The target is a bacterial DUF222 domain-containing protein, or possibly one domain of it.

Target sequence: MARSVERMIGYGKLLADLAESGCPVCRGSVGAAARYLESLLWENVNDAEVREGLRRDHGFCREHSLALLQVAAARSEALGVAILYEDLLDHIEQEIVTVGASSRRRPSRSWLNMRSGPSCRACTVADDVAVNYLRIIATSEPDTDLDRHLGGAALCFPHFSRGLEIRGLDHERLEAVYLRGSVSIRAELRRLIDHADYRRADEPLGNEKDAWARAVHLVVGSPVYGAVAESGS

Starting nanobody, numbered sequentially along the chain: EVQLVESGGGLVQPGGSLRLSCAASGFTLKDYDMSWVRQAPGKGLEWVSYISSKGDVTNYADSVKGRFTISRDNSKNTLYLQMNSLRAEDTASYYCAREHRILALIDVWGQGTLVTVSS

Here is the predicted structure of the unmutated complex.
């Protein structure tokens, strides 16, 4: 039962994330990380296991730390950040004192991990959703409801590349989905460039007007917070 | 304690209609995306429908699209599935499922209600 359900899990959420332009995997993973950070600030600031995890990791990676500030500002949760970081800063201060007092001169593994990049709990949450979405996309078949929705979306290169790391997925299917979006955006860029030609400058632009920004996001993915395109662009 | 209790199943003739209800307790339904999942006798689980926490996004499996309607009444803490034009292949146990707020997985579901479509 559990494994059959896992294969079906996320289909409805993926379809909801496909309702807007851009990479649905970015939208889902960024959204999951944001909701994780919100849940942390609203519900879990005093949880001992959560605090121990944050002490061990020295908080979040740079990008998710900046996202935490945006979540806090949007939700008026400055107190939650203050509670977590008072504890975290005290912990880091005690580590510094202990290193000095013990004649150990080398940073702890926690200090080195903080500098090592994106191995934080919010990253793990985002990747879990990304992997699940990529699994669903890789099993999609032509002419299904999912495939029709994918035709309007653009799987970004970073998430396409992540999918190639997952053994057992249909990499040819992921490639086809990525290339479909890439080719479409490139054609829009061609039309945007042609519109700038003085002989055609009086023709109205359609959806091409933001293709340049969508192309950048295709290559690098969406920003960690506030990333998804707003309606009316 | 967190619970989902489905009701409204039964025997119905092909072409008929049923309305399933799912009463949520121990949590506030409005904070969660919700789904219906079904299991036909001797078969695996099949996702049926999804509704966002606000109710503004709904999605359906191809096999039920146009015939089934998911809805929610957050003031009553209840999820619904209206099933029209029922077919023999819709015979299954139907489960109300709470989507995890963060991850793409189901973290709570009920014991199910049996729908039998037979002449």
């Amino acid at each position: 039962m559990a494994r059959s359900v896992e294969r079906m899990i996320g289909y409805g959420k993926l379809l909801a994330d496909l309702a807007e332009s851009g990479c649905p995997v970015c939208r889902g993973s960024v959204g999951a990380a944001a909701r994780y950070l919100e849940s942390l600030l609203w519900e879990n600031v005093n949880d001992a296991e959560v605090r121990e995890g944050l002490r061990r990791d020295h908080g979040f990676c740079r990008e998710h730390s900046l996202a935490l500030l945006q979540v806090a500002a949007a939700r008026s949760e400055a107190l939650g950040v203050a509670i977590l970081y008072e504890d975290l800063l005290d912990h880091i201060e005690q580590e510094i004192v202990t290193v000095g007092a013990s004649s150990r001169r080398r940073p702890s593994r926690s200090w080195l991990n903080m500098r090592s990049g994106p191995s934080c709990r919010a990253c793990t949450v985002a990747d879990d959703v990304a992997v699940n979405y990529l699994r669903i996309i890789a099993t999609s078949e032509p002419d299904t409801d999912l495939d029709r929705h994918l035709g309007g979306a653009a799987l970004c290169f970073p998430h396409f590349s992540r999918g190639l790391e997952i053994r057992g997925l249909d990499h040819e299917r992921l490639e086809a989905v990525y290339l479909r979006g890439s080719v479409s955006i490139r054609a829009e860029l061609r039309r945007l460039i042609d519109h700038a030609d003085y002989r055609r400058a009086d023709e109205p632009l359609g959806n091409e007007k933001d293709a340049w920004a969508r192309a950048v996001h295709l290559v690098v993915g969406s920003p960690v917070y506030g990333a998804v395109a707003e309606s009316g662009s | 304690e967190v619970q989902l209790v489905e009701s409204g199943g039964g025997l119905v003739q092909p072409g008929g209609s049923l309305r399933l209800s799912c009463a949520a307790s121990g949590f506030t339904l409005k904070d969660y995306d919700m789904s219906w999942v079904r299991q036909a006798p001797g078969k695996g689980l099949e996702w049926v429908s999804y509704i966002s926490s606000k109710g503004d996004v709904t999605n359906y499996a191809d096999s039920v699209k146009g015939r089934f309607t998911i809805s929610r009444d957050n003031s009553k803490n209840t999820l619904y599935l209206q099933m029209n034009s029922l077919r023999a292949e819709d015979t299954a146990s139907y489960y109300c499922a709470r989507e995890h707020r963060i991850l793409a997985l189901i973290d709570v579901w009920g014991q199910g209600t049996l729908v039998t479509v037979s002449s």

Every structure and binding outcome here is a computer prediction rather than a measurement.

What does Y50Q do in the nanobody's CDR2?

Result: Predicted binding is weaker. In the starting design, Y50 rests against G12 and K13 on a target helix. Glycine has no side chain, so it leaves room for a flat ring to lie close to the backbone, a fit that flexible, polar glutamine probably cannot reproduce. The variant has no reliable modelled position on the target, and the starting sequence remains the working design.

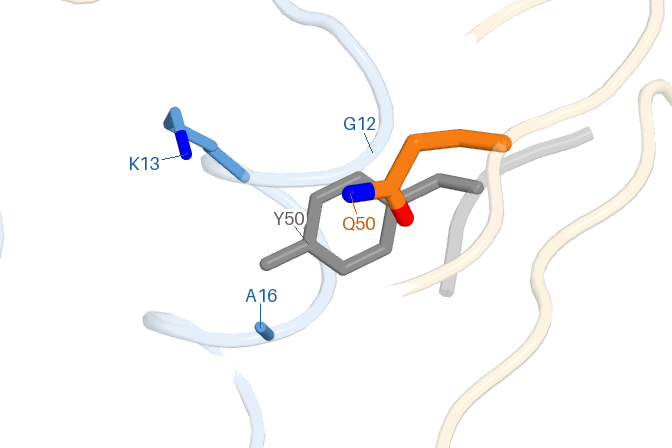
Y50Q beside target G12, K13 and A16, with the old side chain in gray, the new one in orange and target residues in blue. In every panel, a dashed line is a polar contact in that particular model; the description keeps to bonds found in a majority of the models.

How does D33N, in CDR1, affect binding?

Result: The mutation is predicted to diminish binding and is not kept. The nanobody's D33 forms a salt bridge with target K13. Asparagine has nearly the same shape but no charge, and with it the model cannot place the nanobody confidently. This suggests that the negative charge is what counts.

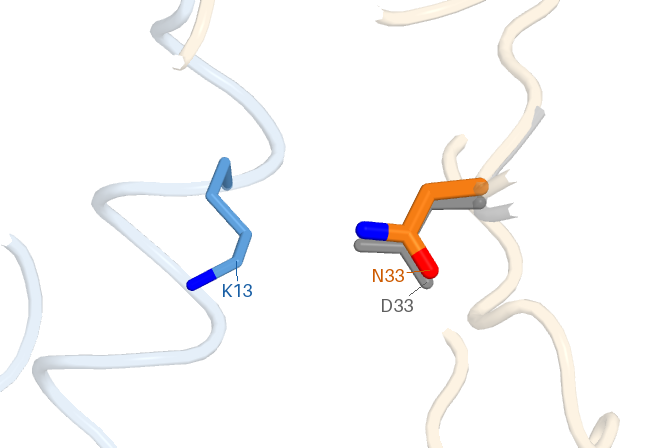
D33N and target K13.

What follows from R101K in CDR3?

Result: Predicted binding is about the same. R101 makes a salt bridge with target E43. Lysine keeps that bridge and also shows a hydrogen bond from its backbone to target R35. Either long, positive side chain seems to serve, and the working design retains arginine.

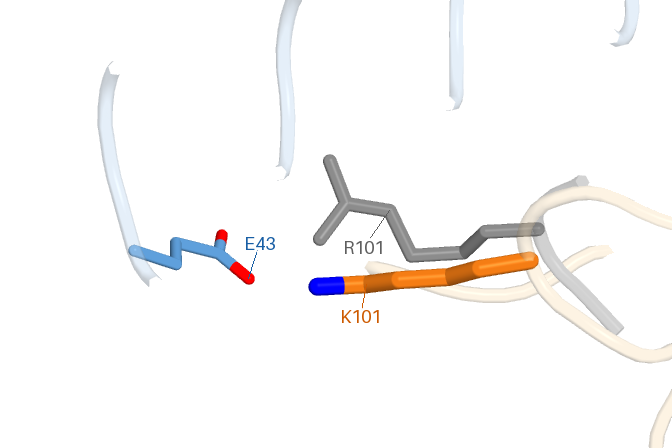
R101K and target E43.

How does the nanobody fare with E99V, also in CDR3?

Result: It is predicted to bind more tightly. E99 touches target K13 without forming a salt bridge. Valine makes no consistent contact with the target, while the nanobody's A104 now meets K13. The contacts do not clearly explain the gain, though it may help to remove a charge that is poorly paired at the interface. E99V enters the working design.

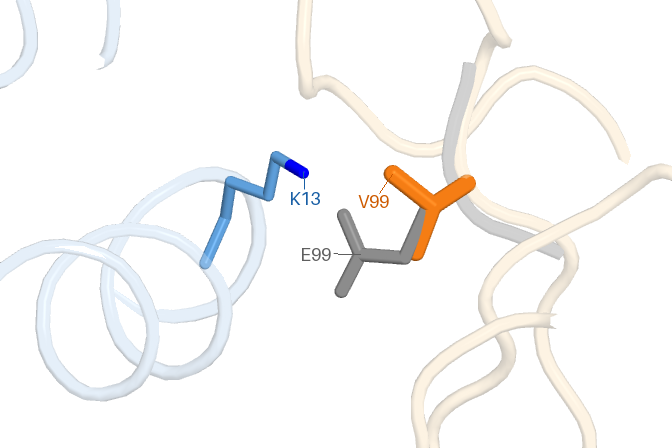
E99V and target K13.

What is the effect of L103S in CDR3?

Result: This variant is expected to be a weaker binder and is set aside. L103 only grazes V125, D128 and V129 on a target helix, and with serine no dependable binding arrangement emerges. A small, polar side chain presumably gives up what little nonpolar contact leucine provides.

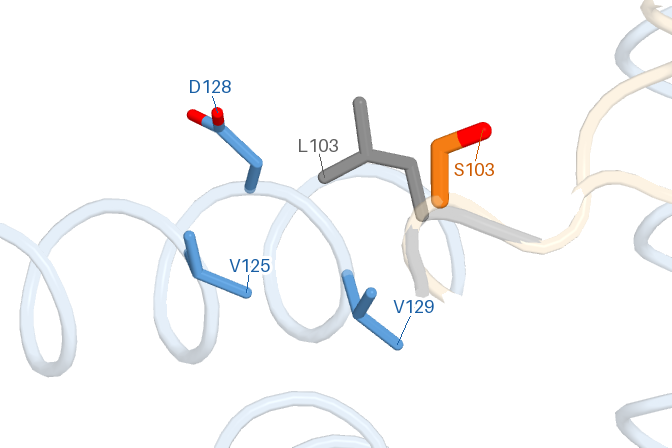
L103S with target V125, D128 and V129.

What happens with N59S in CDR2?

Result: Predicted binding is much weaker, so N59 stays. The asparagine hydrogen-bonds to the backbone of target G12 and lies against L15. Serine can also form hydrogen bonds, but it may be too short to reach this helix. Its own contacts cannot be judged, because the modelled complex is uncertain.

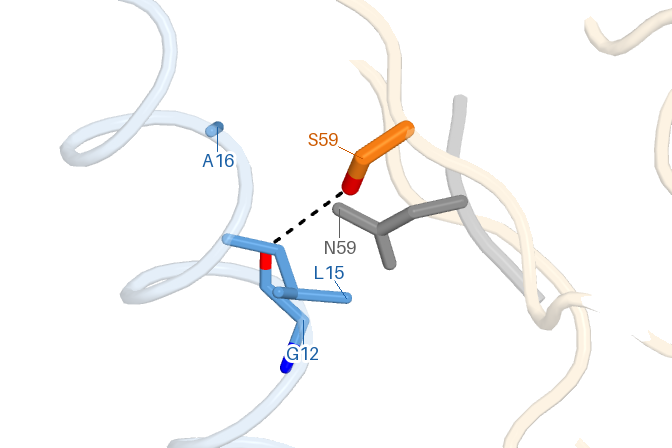
N59S with target G12, L15 and A16.

How does L103M compare with the working design?

Result: It is predicted to bind about equally well. Methionine settles against target D128 and V129, where leucine makes only glancing contact. A flexible chain of similar bulk apparently adds too little to matter, and the mutation is not carried forward.

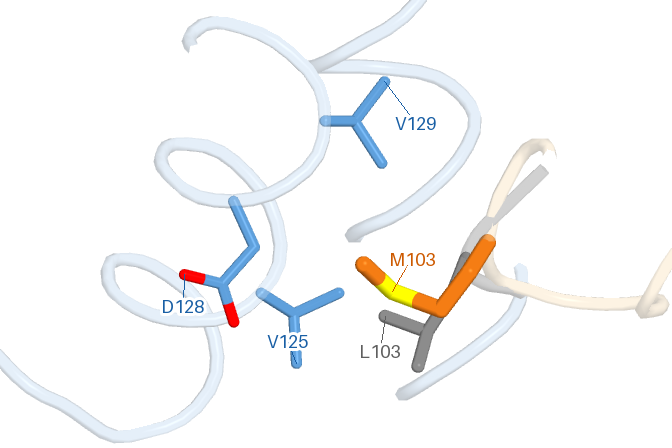
L103M with target V125, D128 and V129.

What does the neighboring mutation A104V do?

Result: Predicted binding is essentially unchanged. Alanine touches target K13, whereas the larger valine meets I9, G10 and V129. Meanwhile, the nanobody's framework loses contacts between W47 and target L15 and between D62 and target D145. The gains and losses may cancel, and A104 remains.

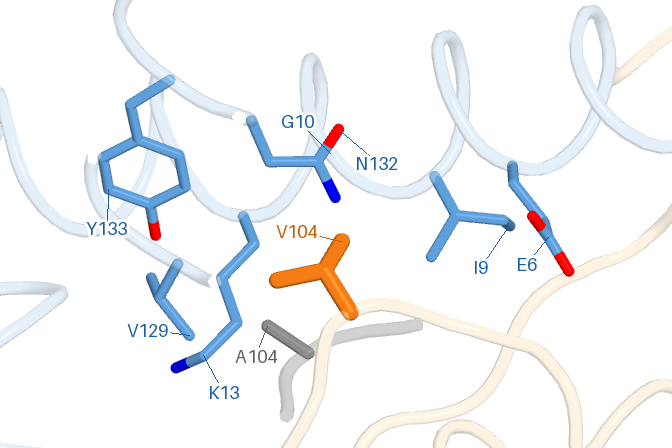
A104V among target E6, I9, G10, K13, V129, N132 and Y133.

What comes of N59R in CDR2?

Result: The model predicts little change in binding. Asparagine's hydrogen bond to the target backbone at G12 gives way to one from arginine to the backbone at L15, and arginine lies along L15 and A16. In the framework, V37 gains contact with target M8 while L45 loses target V5. Taken with the serine variant, this suggests that position 59 needs enough length to reach the helix. The working design keeps N59.

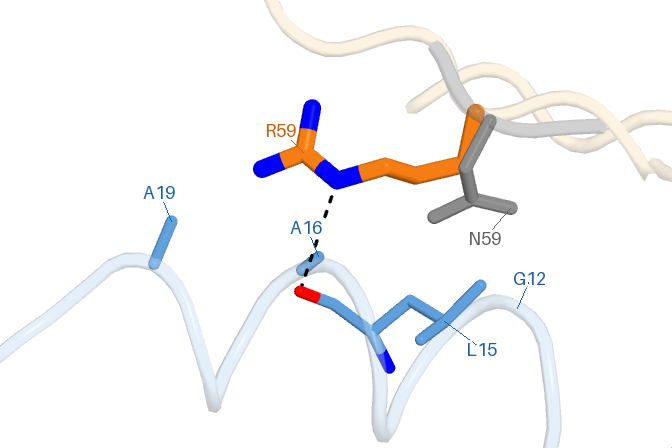
N59R with target G12, L15, A16 and A19.

How does binding respond to R101T in CDR3?

Result: The mutation is predicted to diminish binding sharply and is dropped. In the working design, R101 pairs with target E43, and its backbone hydrogen-bonds to target R35. Threonine yields no trustworthy model of the complex. It lacks the length and positive charge that arginine and lysine share, and either loss could contribute.

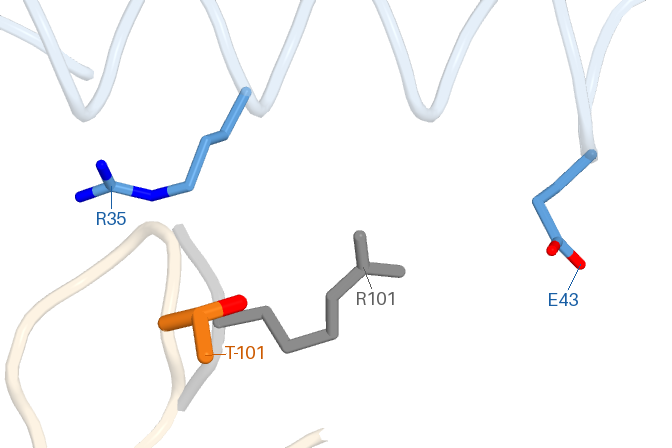
R101T with target R35 and E43.

What does Y50T do in CDR2?

Result: The variant is predicted to bind far worse, and tyrosine stays. Y50 covers target G12, K13 and A16, while the threonine variant cannot be positioned with confidence. Like glutamine, threonine offers no broad, flat face, and it probably leaves this stretch of helix poorly covered.

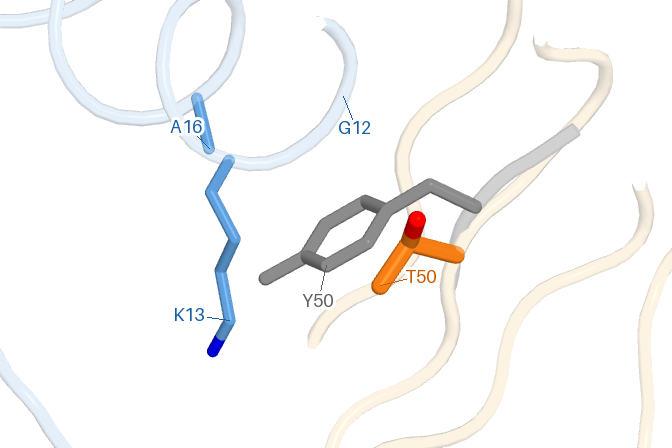
Y50T with target G12, K13 and A16.

What happens when CDR3 carries L103W?

Result: Predicted binding is much stronger. Tryptophan presses against target V125, D128 and V129, which leucine only brushes. Its large ring system plausibly covers the two valines in a way that serine, leucine and methionine cannot.

The nanobody also shifts on the target. Its V37 and W47 gain contact with target V5, and its V57 reaches target L15. In exchange, L45 leaves target V5, and W47 leaves target Y11 and G12. Some of the benefit may come from this rearrangement. L103W joins E99V in the working design.

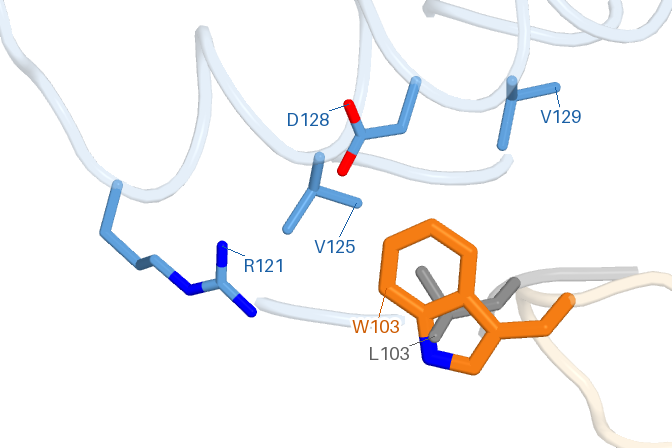
L103W with target R121, V125, D128 and V129.

What does D33N do in this new background?

Result: The nanobody is predicted to bind much more weakly, so D33 is retained. Its salt bridge to target K13 survives the shift, and replacing it with neutral asparagine again leaves the binding arrangement unresolved. The improved CDR3 does not appear to make this charge pair dispensable.

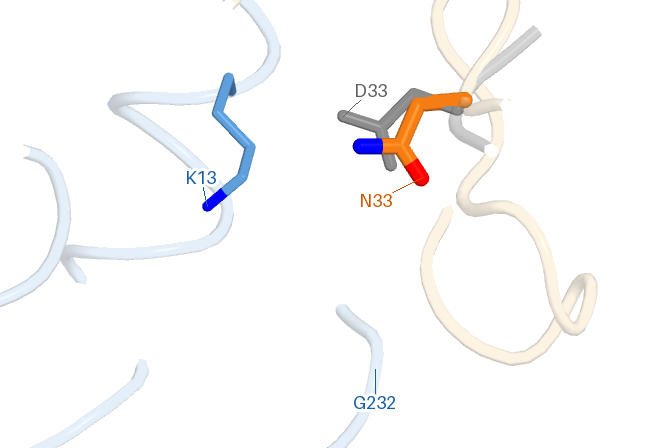
D33N with target K13 and G232.

How does Y50H fare in CDR2?

Result: This variant is expected to be a far weaker binder and is not adopted. Y50 still lies over target G12 and K13, but with histidine the model finds no convincing fit. Histidine's ring is smaller and more polar, so being aromatic does not seem to be enough here.

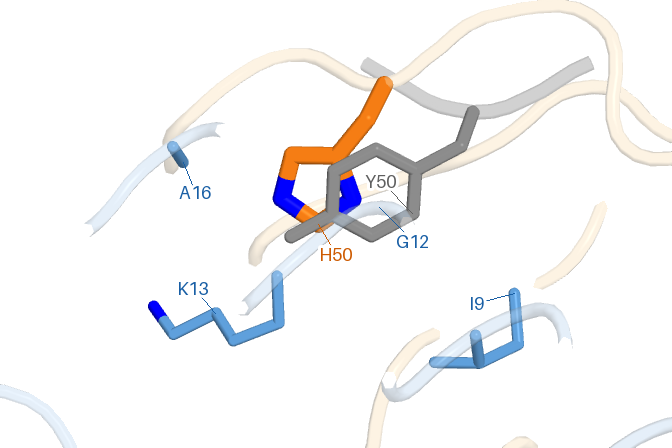
Y50H with target I9, G12, K13 and A16.

What is the effect of Y50F?

Result: The mutation is predicted to boost binding. Phenylalanine touches target G12 and K13 just as tyrosine does, so the contacts alone do not explain the gain. It keeps the six-membered ring that glutamine, threonine and histidine lack, and shedding the hydroxyl may avoid the cost of burying a polar group. The working design now carries E99V, L103W and Y50F.

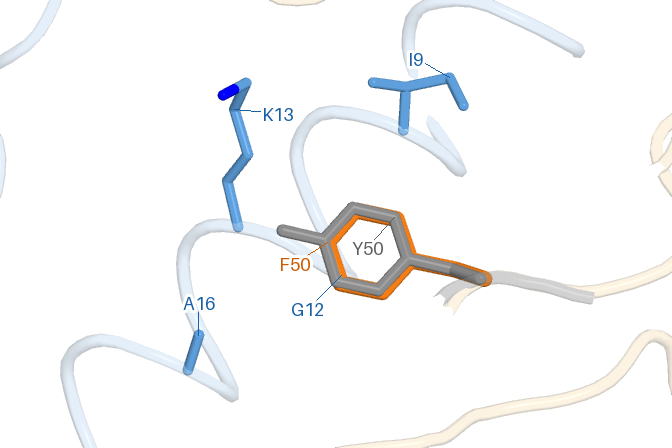
Y50F with target I9, G12, K13 and A16.

What follows from R101Q in CDR3?

Result: Predicted binding is weaker. R101 now forms its salt bridge with target E38 and leans against R35, close to the positive charges of both R35 and R75. Glutamine keeps the contact with R35 and the backbone hydrogen bond to it, but the salt bridge disappears, and the nanobody's W103 loses touch with target V129. Pairing with an acidic residue seems to outweigh the nearby repulsion, in line with lysine being tolerated and threonine not. Arginine stays.

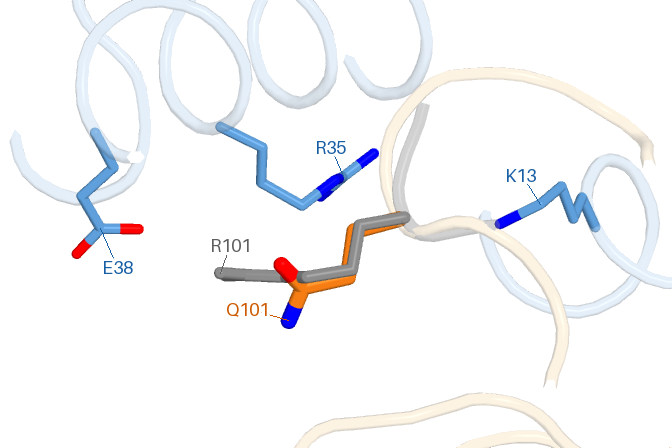
R101Q with target K13, R35 and E38.

How does F50L in CDR2 compare?

Result: It is predicted to bind worse, and F50 is kept. Phenylalanine contacts target G12 and K13, whereas leucine contacts I9 and G12 and loses K13. Leucine is nonpolar but branched, so the flat shape of the ring probably matters as well as its hydrophobicity.

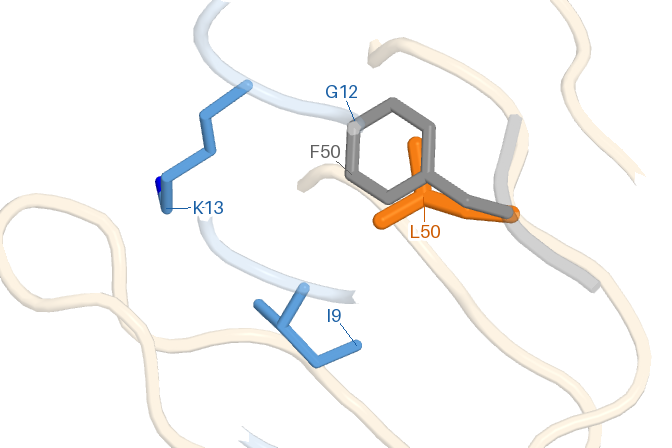
F50L with target I9, G12 and K13.

The best design overall combines Y50F, E99V and L103W. It has a confidently modelled interface and is predicted to bind much more tightly than the starting nanobody.

Final sequence: EVQLVESGGGLVQPGGSLRLSCAASGFTLKDYDMSWVRQAPGKGLEWVSFISSKGDVTNYADSVKGRFTISRDNSKNTLYLQMNSLRAEDTASYYCARVHRIWALIDVWGQGTLVTVSS

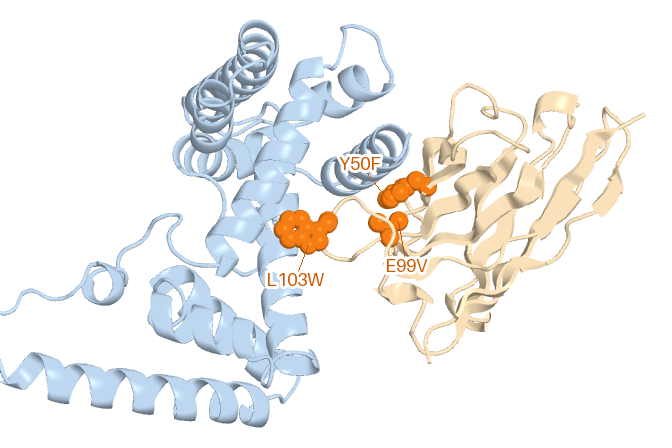
The whole final complex, with the target in pale blue, the nanobody in pale orange and side chains that differ from the start as orange spheres.

The predictions favor a binder that covers the target helix from V5 to A16. Position 50 does best with a flat, nonpolar phenylalanine over target G12 and K13, and position 33 with a negative charge to pair with K13. Position 59 appears to need the reach of asparagine or arginine near target L15, and valine is preferred to glutamate at 99. In the final model, the nanobody's W47, V57, V99 and A104 add nonpolar contact along this helix, and the backbone of H100 hydrogen-bonds to target K13.

Elsewhere, the predictions favor a bulky tryptophan at 103 against target V125, D128 and V129. They also favor a long, positive side chain at 101 that can reach target E38 or E43, with the neighboring I102 resting on target R35 and Y36. They argue against removing the charge at 33 or 101, shrinking 59 or 103 to serine, or giving up the six-membered ring at 50.